Editing a nanobody against a YceI-like protein

The target was a lipid/polyisoprenoid-binding YceI-like domain-containing protein from Actinomycetes.

Target sequence, possibly a single domain: MSAVGGGDLGGQQIGCGVYTIDPERSTISFQTRAMFGLMGVRGTFGVGGGKITVADPVEESTAEATVSAEAFSSGNAKRDEHVRSGDYLDAKNHPHFSFVGESFEWSGDHGTLRGQLTVKEVKQPVTLDVTTVSGDEQNLTARATTTIDRFDFGVKTAPGMTGRKLNIVLDIVASR

Starting nanobody, numbered sequentially rather than by an antibody scheme: EVQLVESGGGLVQAGGSLRLSCVASGITVSNAALAWYRQPPGNERDWVATIFLSRIAYADSVKGRFTVSRDNAKNTLYLQMNSLEPEDTATYYCWDNTNYIWGQGTLVTVSS

Predicted structure:
Amino acid sequence: MSAVGGGDLGGQQIGCGVYTIDPERSTISFQTRAMFGLMGVRGTFGVGGGKITVADPVEESTAEATVSAEAFSSGNAKRDEHVRSGDYLDAKNHPHFSFVGESFEWSGDHGTLRGQLTVKEVKQPVTLDVTTVSGDEQNLTARATTTIDRFDFGVKTAPGMTGRKLNIVLDIVASR
Amino acid sequence: EVQLVESGGGLVQAGGSLRLSCVASGITVSNAALAWYRQPPGNERDWVATIFLSRIAYADSVKGRFTVSRDNAKNTLYLQMNSLEPEDTATYYCWDNTNYIWGQGTLVTVSS
């Protein structure tokens, strides 16, 4: 997510500055349970872009990013079309969700990035657990996790049939 | 081939009742994951109710007024709509969540 000098973020020499997120090399994966818990569903959201700012002190670091709802994929084309529709994500009218970081804590080998996630005009606080950060003066990779409850964003369609809580893994690649 | 055919829509006065039917072919309604949706004129489609095995769920706006049931011998899903309000005016659709198939819809108009 962000780093300052050697040893501050997983022992990596990550330079201070603004890194641009690479949408094609970054992934947002999810896992949830559907059909009243009887079916596991896995898939991806698209990465729309964004920035990671690495600061000194490292706690002043932050990130902002967009998530492409249009690139939603779960491995079933008809399910994906329904999830992108106005019944759920309404990707035609809301093609992207946004995240804006507000505070970052780092404890030497993992961290917490708190911020606001906006889905379909509903803004909610979310916490990202940053579990891996590596890179150099020009390149940055990070892994973070979170759990999202779609009901917090007003996406309450078909409780039980479609997973309510989504376990999210972000694998972010950024460069400057 | 899965097909869902809704029927039973029409014009009804506020406070009235109406029962919608969704006749299925190509699936067995007793073990299918099925739902009712509705689309008010000029608006987005809204979820109404879901049924799968013994589990049933309703949207808050219809809870207590609408009841989902099945007739396995006729392979038919029903939506009993009581205490209808003008806000219930919509085209109602049957949805097969197992095969991701929509019916063609049936129009319900609730007059005040």

All structures and effects described here came from computational predictions, and none was measured.

1. The first edit, I51P, put proline in CDR2, where the isoleucine had only grazed target M161. The mutant underperformed in silico, so the starting design remained the baseline. It could not be placed reliably on the target. With so little direct contact at stake, the likelier cost was structural: proline removes a backbone NH and may have distorted the strand carrying binder T50 and F52.

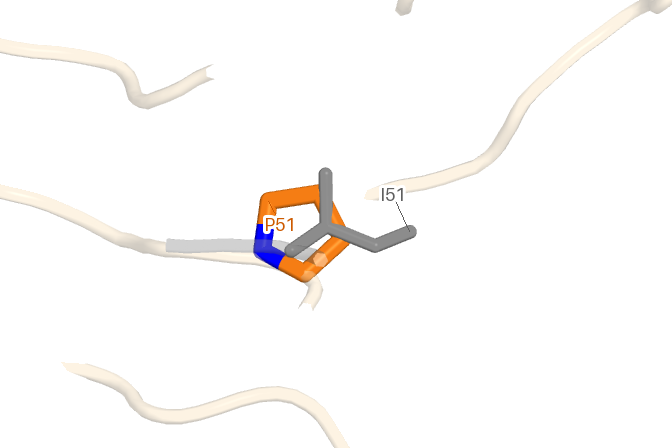
I51P laid onto the earlier design's pose, with the old side chain gray and the new one orange; target residues, blue in close-ups, are too distant to appear here. The close-ups each come from a single predicted structure, whose polar contacts are dashed; the text counts only contacts that most of the models share.

2. L34G+F52H+Y100F changed all three CDRs. Binder L34 had brushed target M161, F52 had lain against target M35, F36, L38 and M161, and Y100 had met target N76, K78 and R79, hydrogen bonding to the last. Predicted affinity fell, and the edits were dropped. No dependable binding mode emerged. A cavity at 34, a more polar ring against the hydrophobic patch or the missing tyrosine hydroxyl could each have contributed.

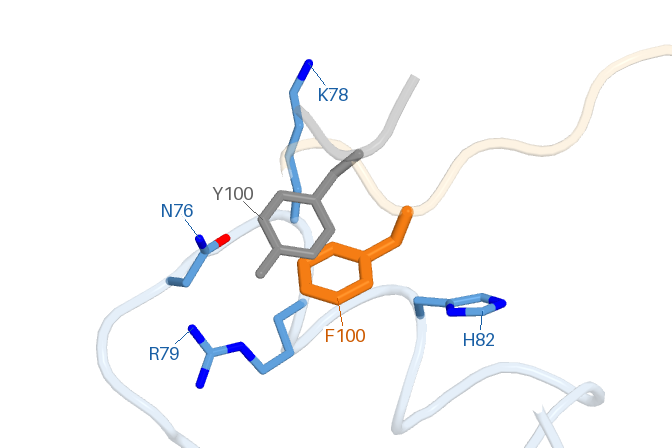
Y100F with target N76, K78, R79 and H82.

3. N97S shortened a CDR3 residue that had rested against target M161. This mutant came out behind in the prediction and was set aside. Its position on the target was uncertain, but serine may simply have been too short to cover the methionine as asparagine had.

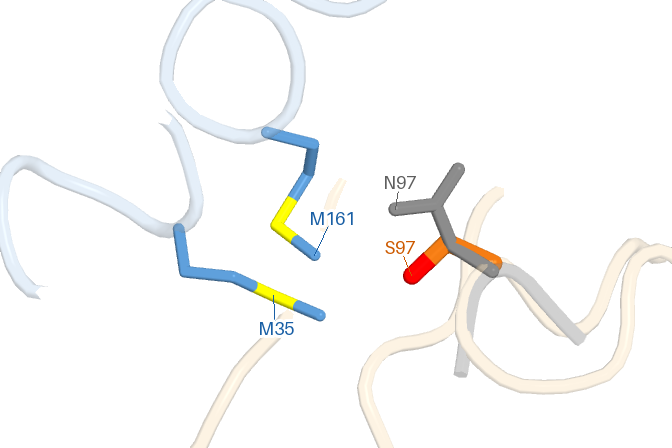
N97S with target M35 and M161.

4. W95P+I101R altered both ends of CDR3, where W95 had leaned on target H82 and I101 had just reached target K78. The pair was expected to hurt and was not kept. There was no trustworthy complex to inspect. Proline removed a broad ring and could have bent the loop's base, while arginine may have brought positive charge too near target K78 and R79.

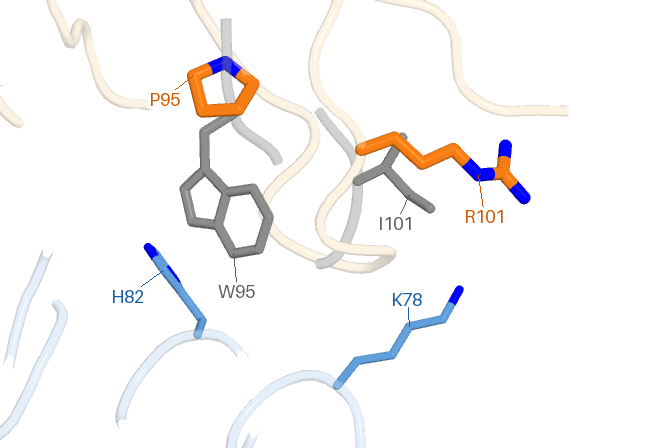
W95P+I101R with target K78 and H82.

5. N97F put an aromatic ring in place of the CDR3 asparagine beside target M161. The modelled interface improved, and this became the baseline. F97 retained that contact and also reached target A34, M35 and M39, so burial of more nonpolar surface was a plausible reason. Its neighbors shifted too: target M161 exchanged binder A33 and F52 for Y37 and W47, while target D87 lost binder Y37 and came near the like charge of binder E44.

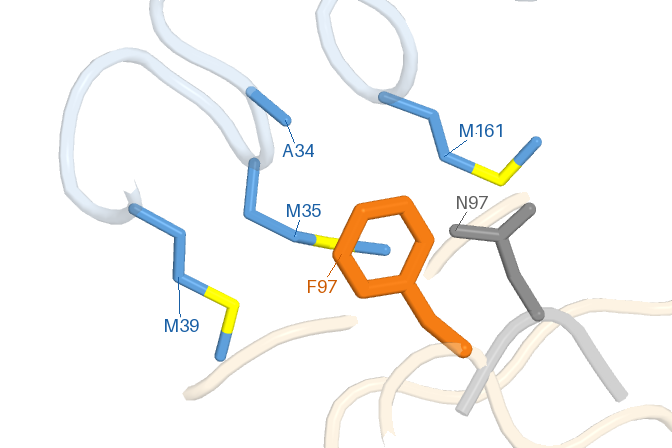
N97F with target A34, M35, M39 and M161.

6. L53I swapped isomers at a CDR2 position in marginal contact with target L38. The mutant underperformed the N97F baseline in silico, and leucine stayed. Isoleucine made no consistent contact with the target. That small difference hardly explained the result, although branching closer to the backbone might have suited the turn less well.

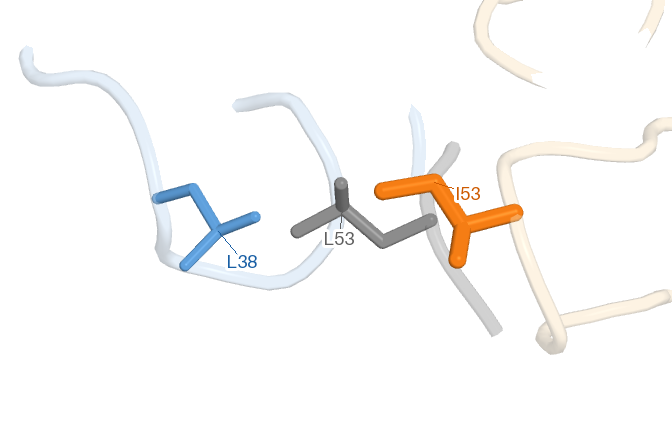
L53I with target L38.

7. R55N+Y100Q changed two separate contact sites. In CDR2, R55 had lain along target F36 and hydrogen bonded to its backbone, while in CDR3, Y100 had covered target N76, K78 and R79. Predicted affinity fell sharply, and neither edit was retained. The binding geometry was left unresolved. Asparagine probably lacked arginine's reach, and glutamine the tyrosine's flat surface, but their shares of the loss could not be separated.

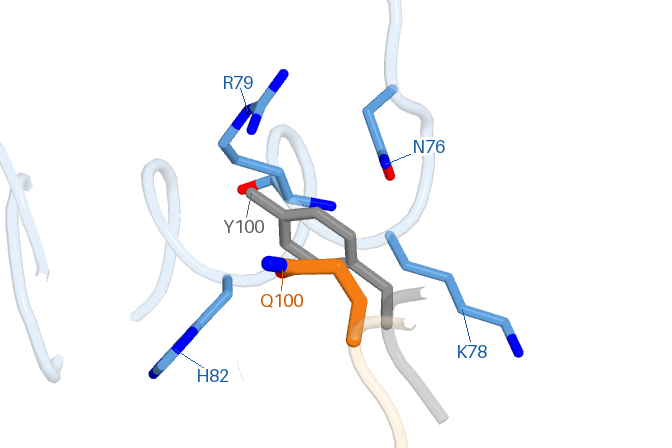
Y100Q with target N76, K78, R79 and H82.

8. T98I replaced a CDR3 threonine that had only skimmed target M39. It came out ahead in the prediction and joined N97F in the baseline. Isoleucine now made fuller contact with that methionine. Exchanging a hydroxyl for an ethyl group preserved the beta branch and presumably offered a better partner to the nonpolar side chain.

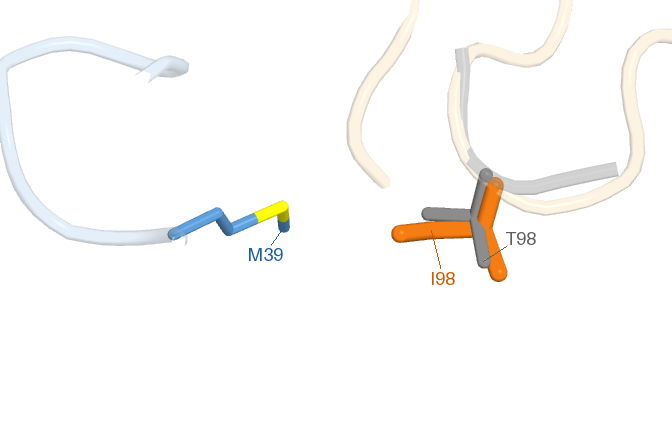
T98I with target M39.

9. W95D introduced an acid at the base of CDR3, where the tryptophan in this baseline had sat against target M161. The modelled interface deteriorated severely, so W95 stayed. No reliable placement was found. A small carboxylate could not fill the indole's space and would probably have been costly to bury. The earlier proline mutant was also consistent with a need for bulk here.

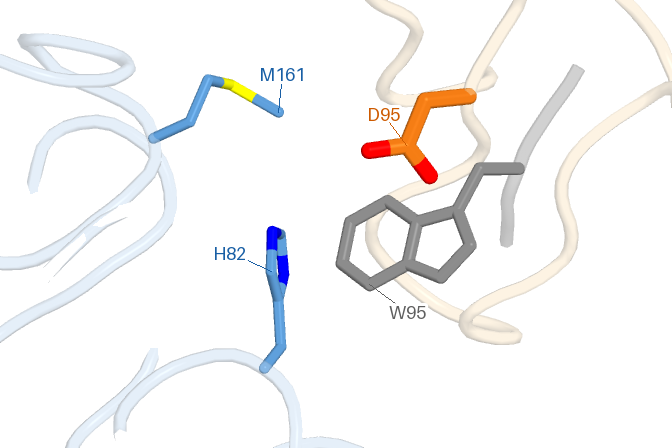
W95D with target H82 and M161.

10. L34T+T50D paired a CDR1 position that then lacked a persistent target contact with a CDR2 threonine touching target M35, F36 and M161. Predicted affinity rose, and both edits were carried forward. D50 contacted target F36, A158, G160 and M161 and hydrogen bonded to the backbone of the last two, whereas T34 only brushed target M161. That methionine also regained binder A33 and lost Y37 and W47. A carboxylate accepting hydrogen bonds from consecutive backbone NH groups was an attractive explanation, though this mutant did not isolate it.

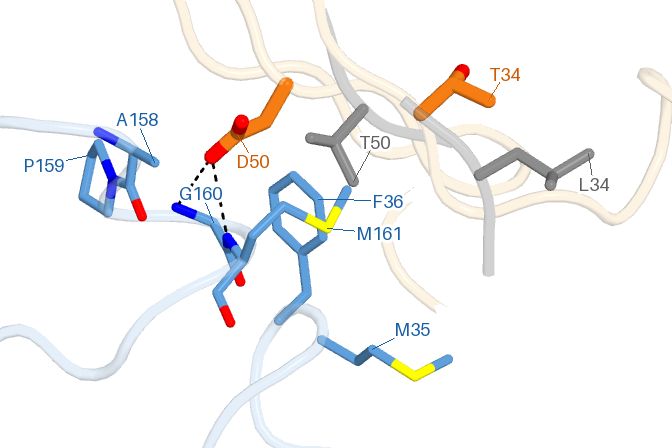
L34T+T50D with target M35, F36, A158, P159, G160 and M161.

11. D50S+R55S put serines at two CDR2 positions that had hydrogen bonded to the target backbone, D50 at G160 and M161, and R55 at F36. The mutant came out far behind in the prediction and was discarded. Its contacts could not be assigned with confidence. Both replacements were shorter and uncharged, so the loop may have lost two anchors together.

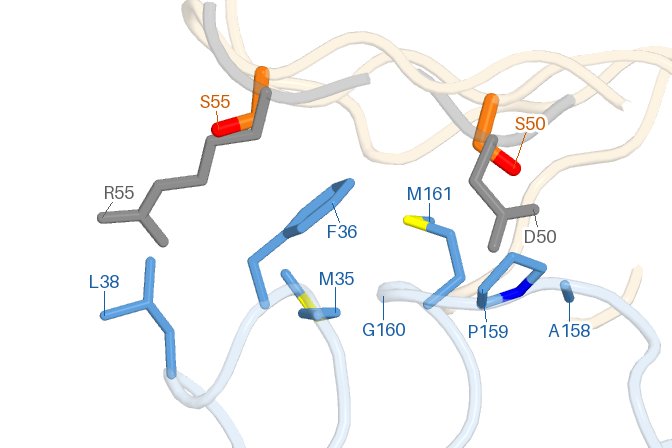
D50S+R55S with target residues including F36, G160 and M161.

12. F52R+F97D+I98M reworked a hydrophobic face of CDR2 and CDR3. F52 had contacted target M35, F36 and L38, F97 had contacted target M35, M39 and M161, and I98 had lightly touched target M35 and M39. The combination was expected to hurt badly, and the baseline stood. The prediction settled on no convincing arrangement. Placing two charges against a greasy patch seemed the likeliest problem, while the effect of I98M remained unknown.

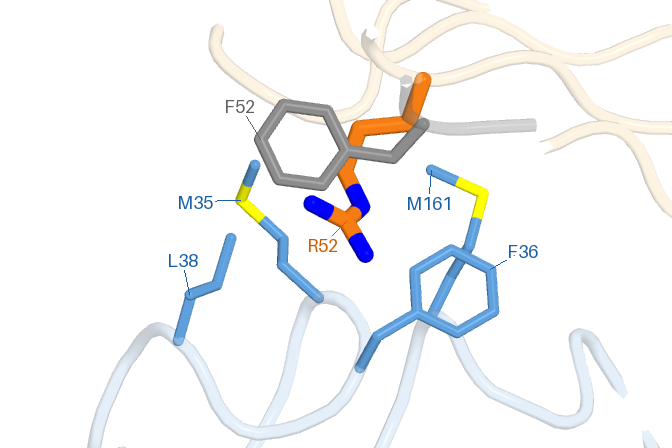
F52R with target M35, F36, L38 and M161.

13. S54G removed a CDR2 side chain that had made no lasting contact with the target. It underperformed by a wide margin in silico and was not adopted. Glycine made no regular contact either. Elsewhere, binder F97 left target M35 and M39 for A158, binder F52 reached target M161, and binder Y37 gained a hydrogen bond to target T157. Added loop flexibility might have shifted the fit, but nothing at position 54 itself explained so large a loss.

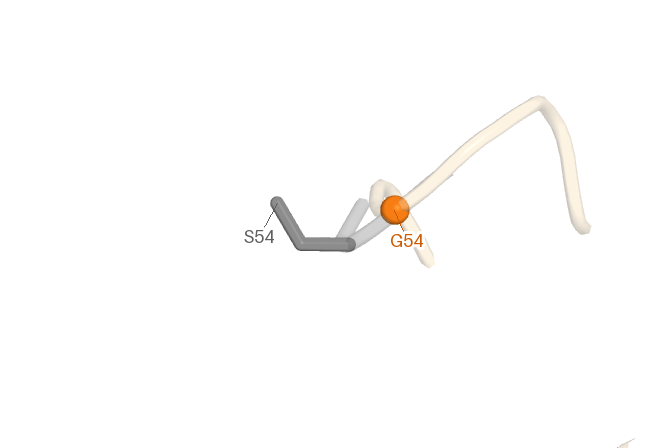
S54G, with no target residue near enough to be drawn.

14. S30E+S54G+F97N changed serines in CDR1 and CDR2, neither in steady contact with the target, and restored asparagine where F97 had touched target M35, M39 and M161. The mutant outperformed the baseline in silico and replaced it. E30 and G54 formed no persistent contacts, and N97 touched only target M161, so the contacts did not account for the gain. Since S54G alone had fared poorly and N97F had earlier helped, the effects appeared to depend on context. Perhaps the smaller residue at 97 was easier to accommodate alongside D50 and G54, but no single edit could be credited.

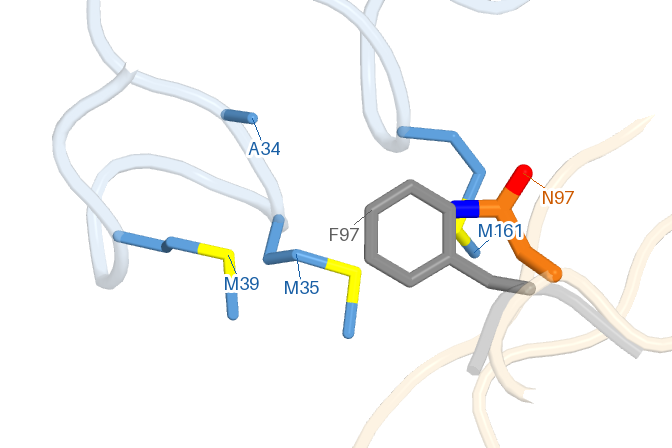
F97N with target A34, M35, M39 and M161.

15. D50S, now on its own, replaced the aspartate that had contacted target F36 and A158 and bonded to the backbone of G160 and M161. Predicted affinity fell steeply, and aspartate was retained. Serine touched only target M161, and the backbone hydrogen bonds were gone. Binder A57 also lost target F36, and target M161 traded binder N97 for F52. This single edit was the clearest evidence for the importance of D50, most likely through its hold on the target loop.

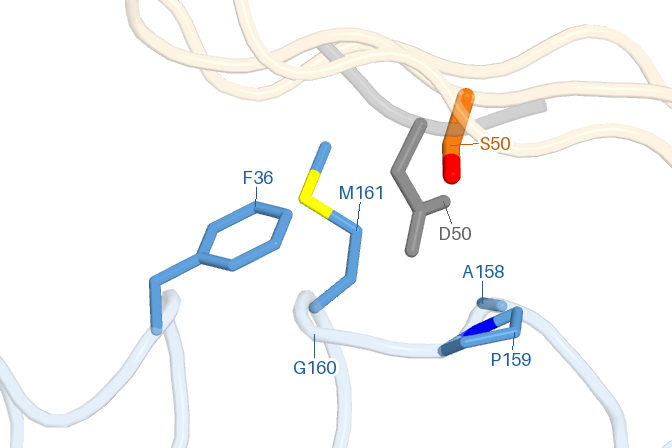
D50S with target F36, A158, P159, G160 and M161.

16. D50T+N97Y returned the original threonine to the site bonded to target G160 and M161, and enlarged the CDR3 asparagine touching M161. The modelled interface deteriorated, leaving the baseline unchanged. T50 met target M35, F36 and M161 without the backbone hydrogen bonds, and Y97 spread over target M35, M39 and M161. Binder W47 and W95 gained target M161, but binder A33 lost it, and binder Y37 lost target D87 and T157. The added nonpolar contact apparently did not make up for what aspartate had supplied.

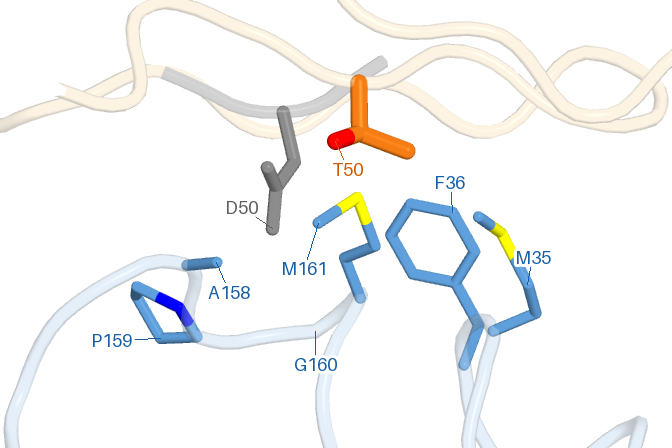
D50T with target M35, F36, A158, P159, G160 and M161.

17. Y100W enlarged the CDR3 aromatic that had rested on target N76, K78 and R79, with a hydrogen bond to N76. The edit was expected to hurt, and tyrosine stayed. Tryptophan kept target K78 and R79 and reached H82, but lost N76 altogether. That suggested that tyrosine's shape and hydrogen bond mattered more here than extra ring area.

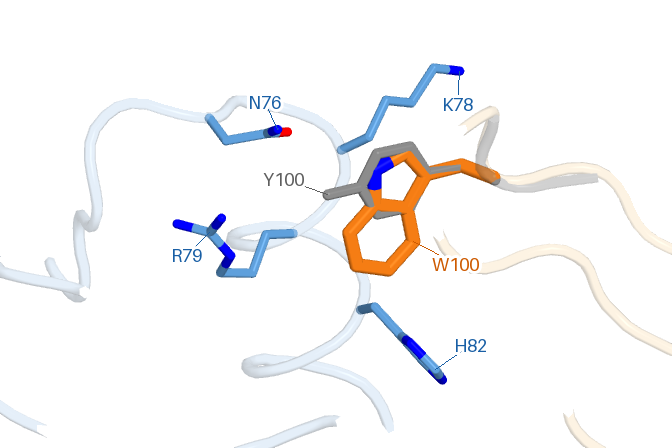
Y100W with target N76, K78, R79 and H82.

The best design overall was mutant 14, which differed from the start by S30E+L34T+T50D+S54G+T98I, position 97 having returned to asparagine. It came out far ahead of the starting nanobody in the prediction, and its interface was modelled with confidence.

Final sequence: EVQLVESGGGLVQAGGSLRLSCVASGITVENAATAWYRQPPGNERDWVADIFLGRIAYADSVKGRFTVSRDNAKNTLYLQMNSLEPEDTATYYCWDNINYIWGQGTLVTVSS

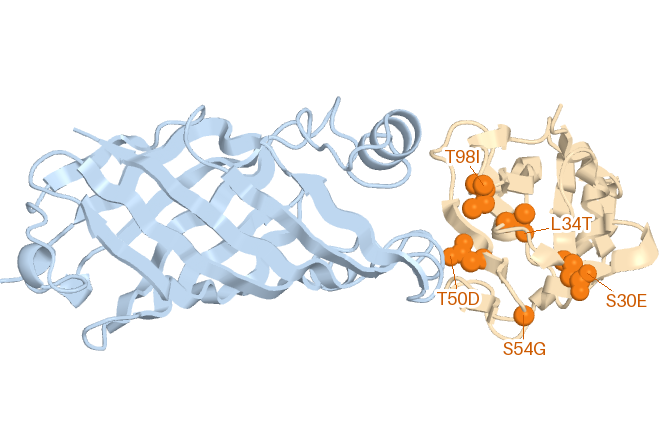
The whole final complex, with the target pale blue, the binder pale orange and the side chains that differ from the start as orange spheres.

The predictions favored, most clearly, an aspartate at binder position 50, hydrogen bonded to the backbone of target G160 and M161. Around it they favored nonpolar cover for the target's hydrophobic patch, with binder F52 on M35, F36 and L38, and the small binder A33 on M35 and M161. Binder A57 and the long side chain of R55 lay against target F36. Isoleucine was preferred to threonine at 98, although its contact with target M39 was not a firm part of the final interface. Position 97, beside target M161, took phenylalanine or asparagine depending on the surrounding sequence.

Along the target helix and its adjoining loop, the favored design kept two aromatics: W95 against target H82, and Y100 across target K78 and R79 with a hydrogen bond to N76. The framework contributed as well, though it was never edited. Binder R45 formed a salt bridge with target D87, Y37 contacted target D87 and T157, and W47 covered target T157, A158 and P159.

Among single edits, the predictions argued against serine at 50 or 97, proline at 51, isoleucine at 53, aspartate at 95 and tryptophan at 100. Charges at 52 and 97, shorter residues at 55 and proline at 95 were disfavored only within combinations, so those warnings were less certain. Glycine at 54 was strongly disfavored alone, and was favored only in the company of E30 and N97.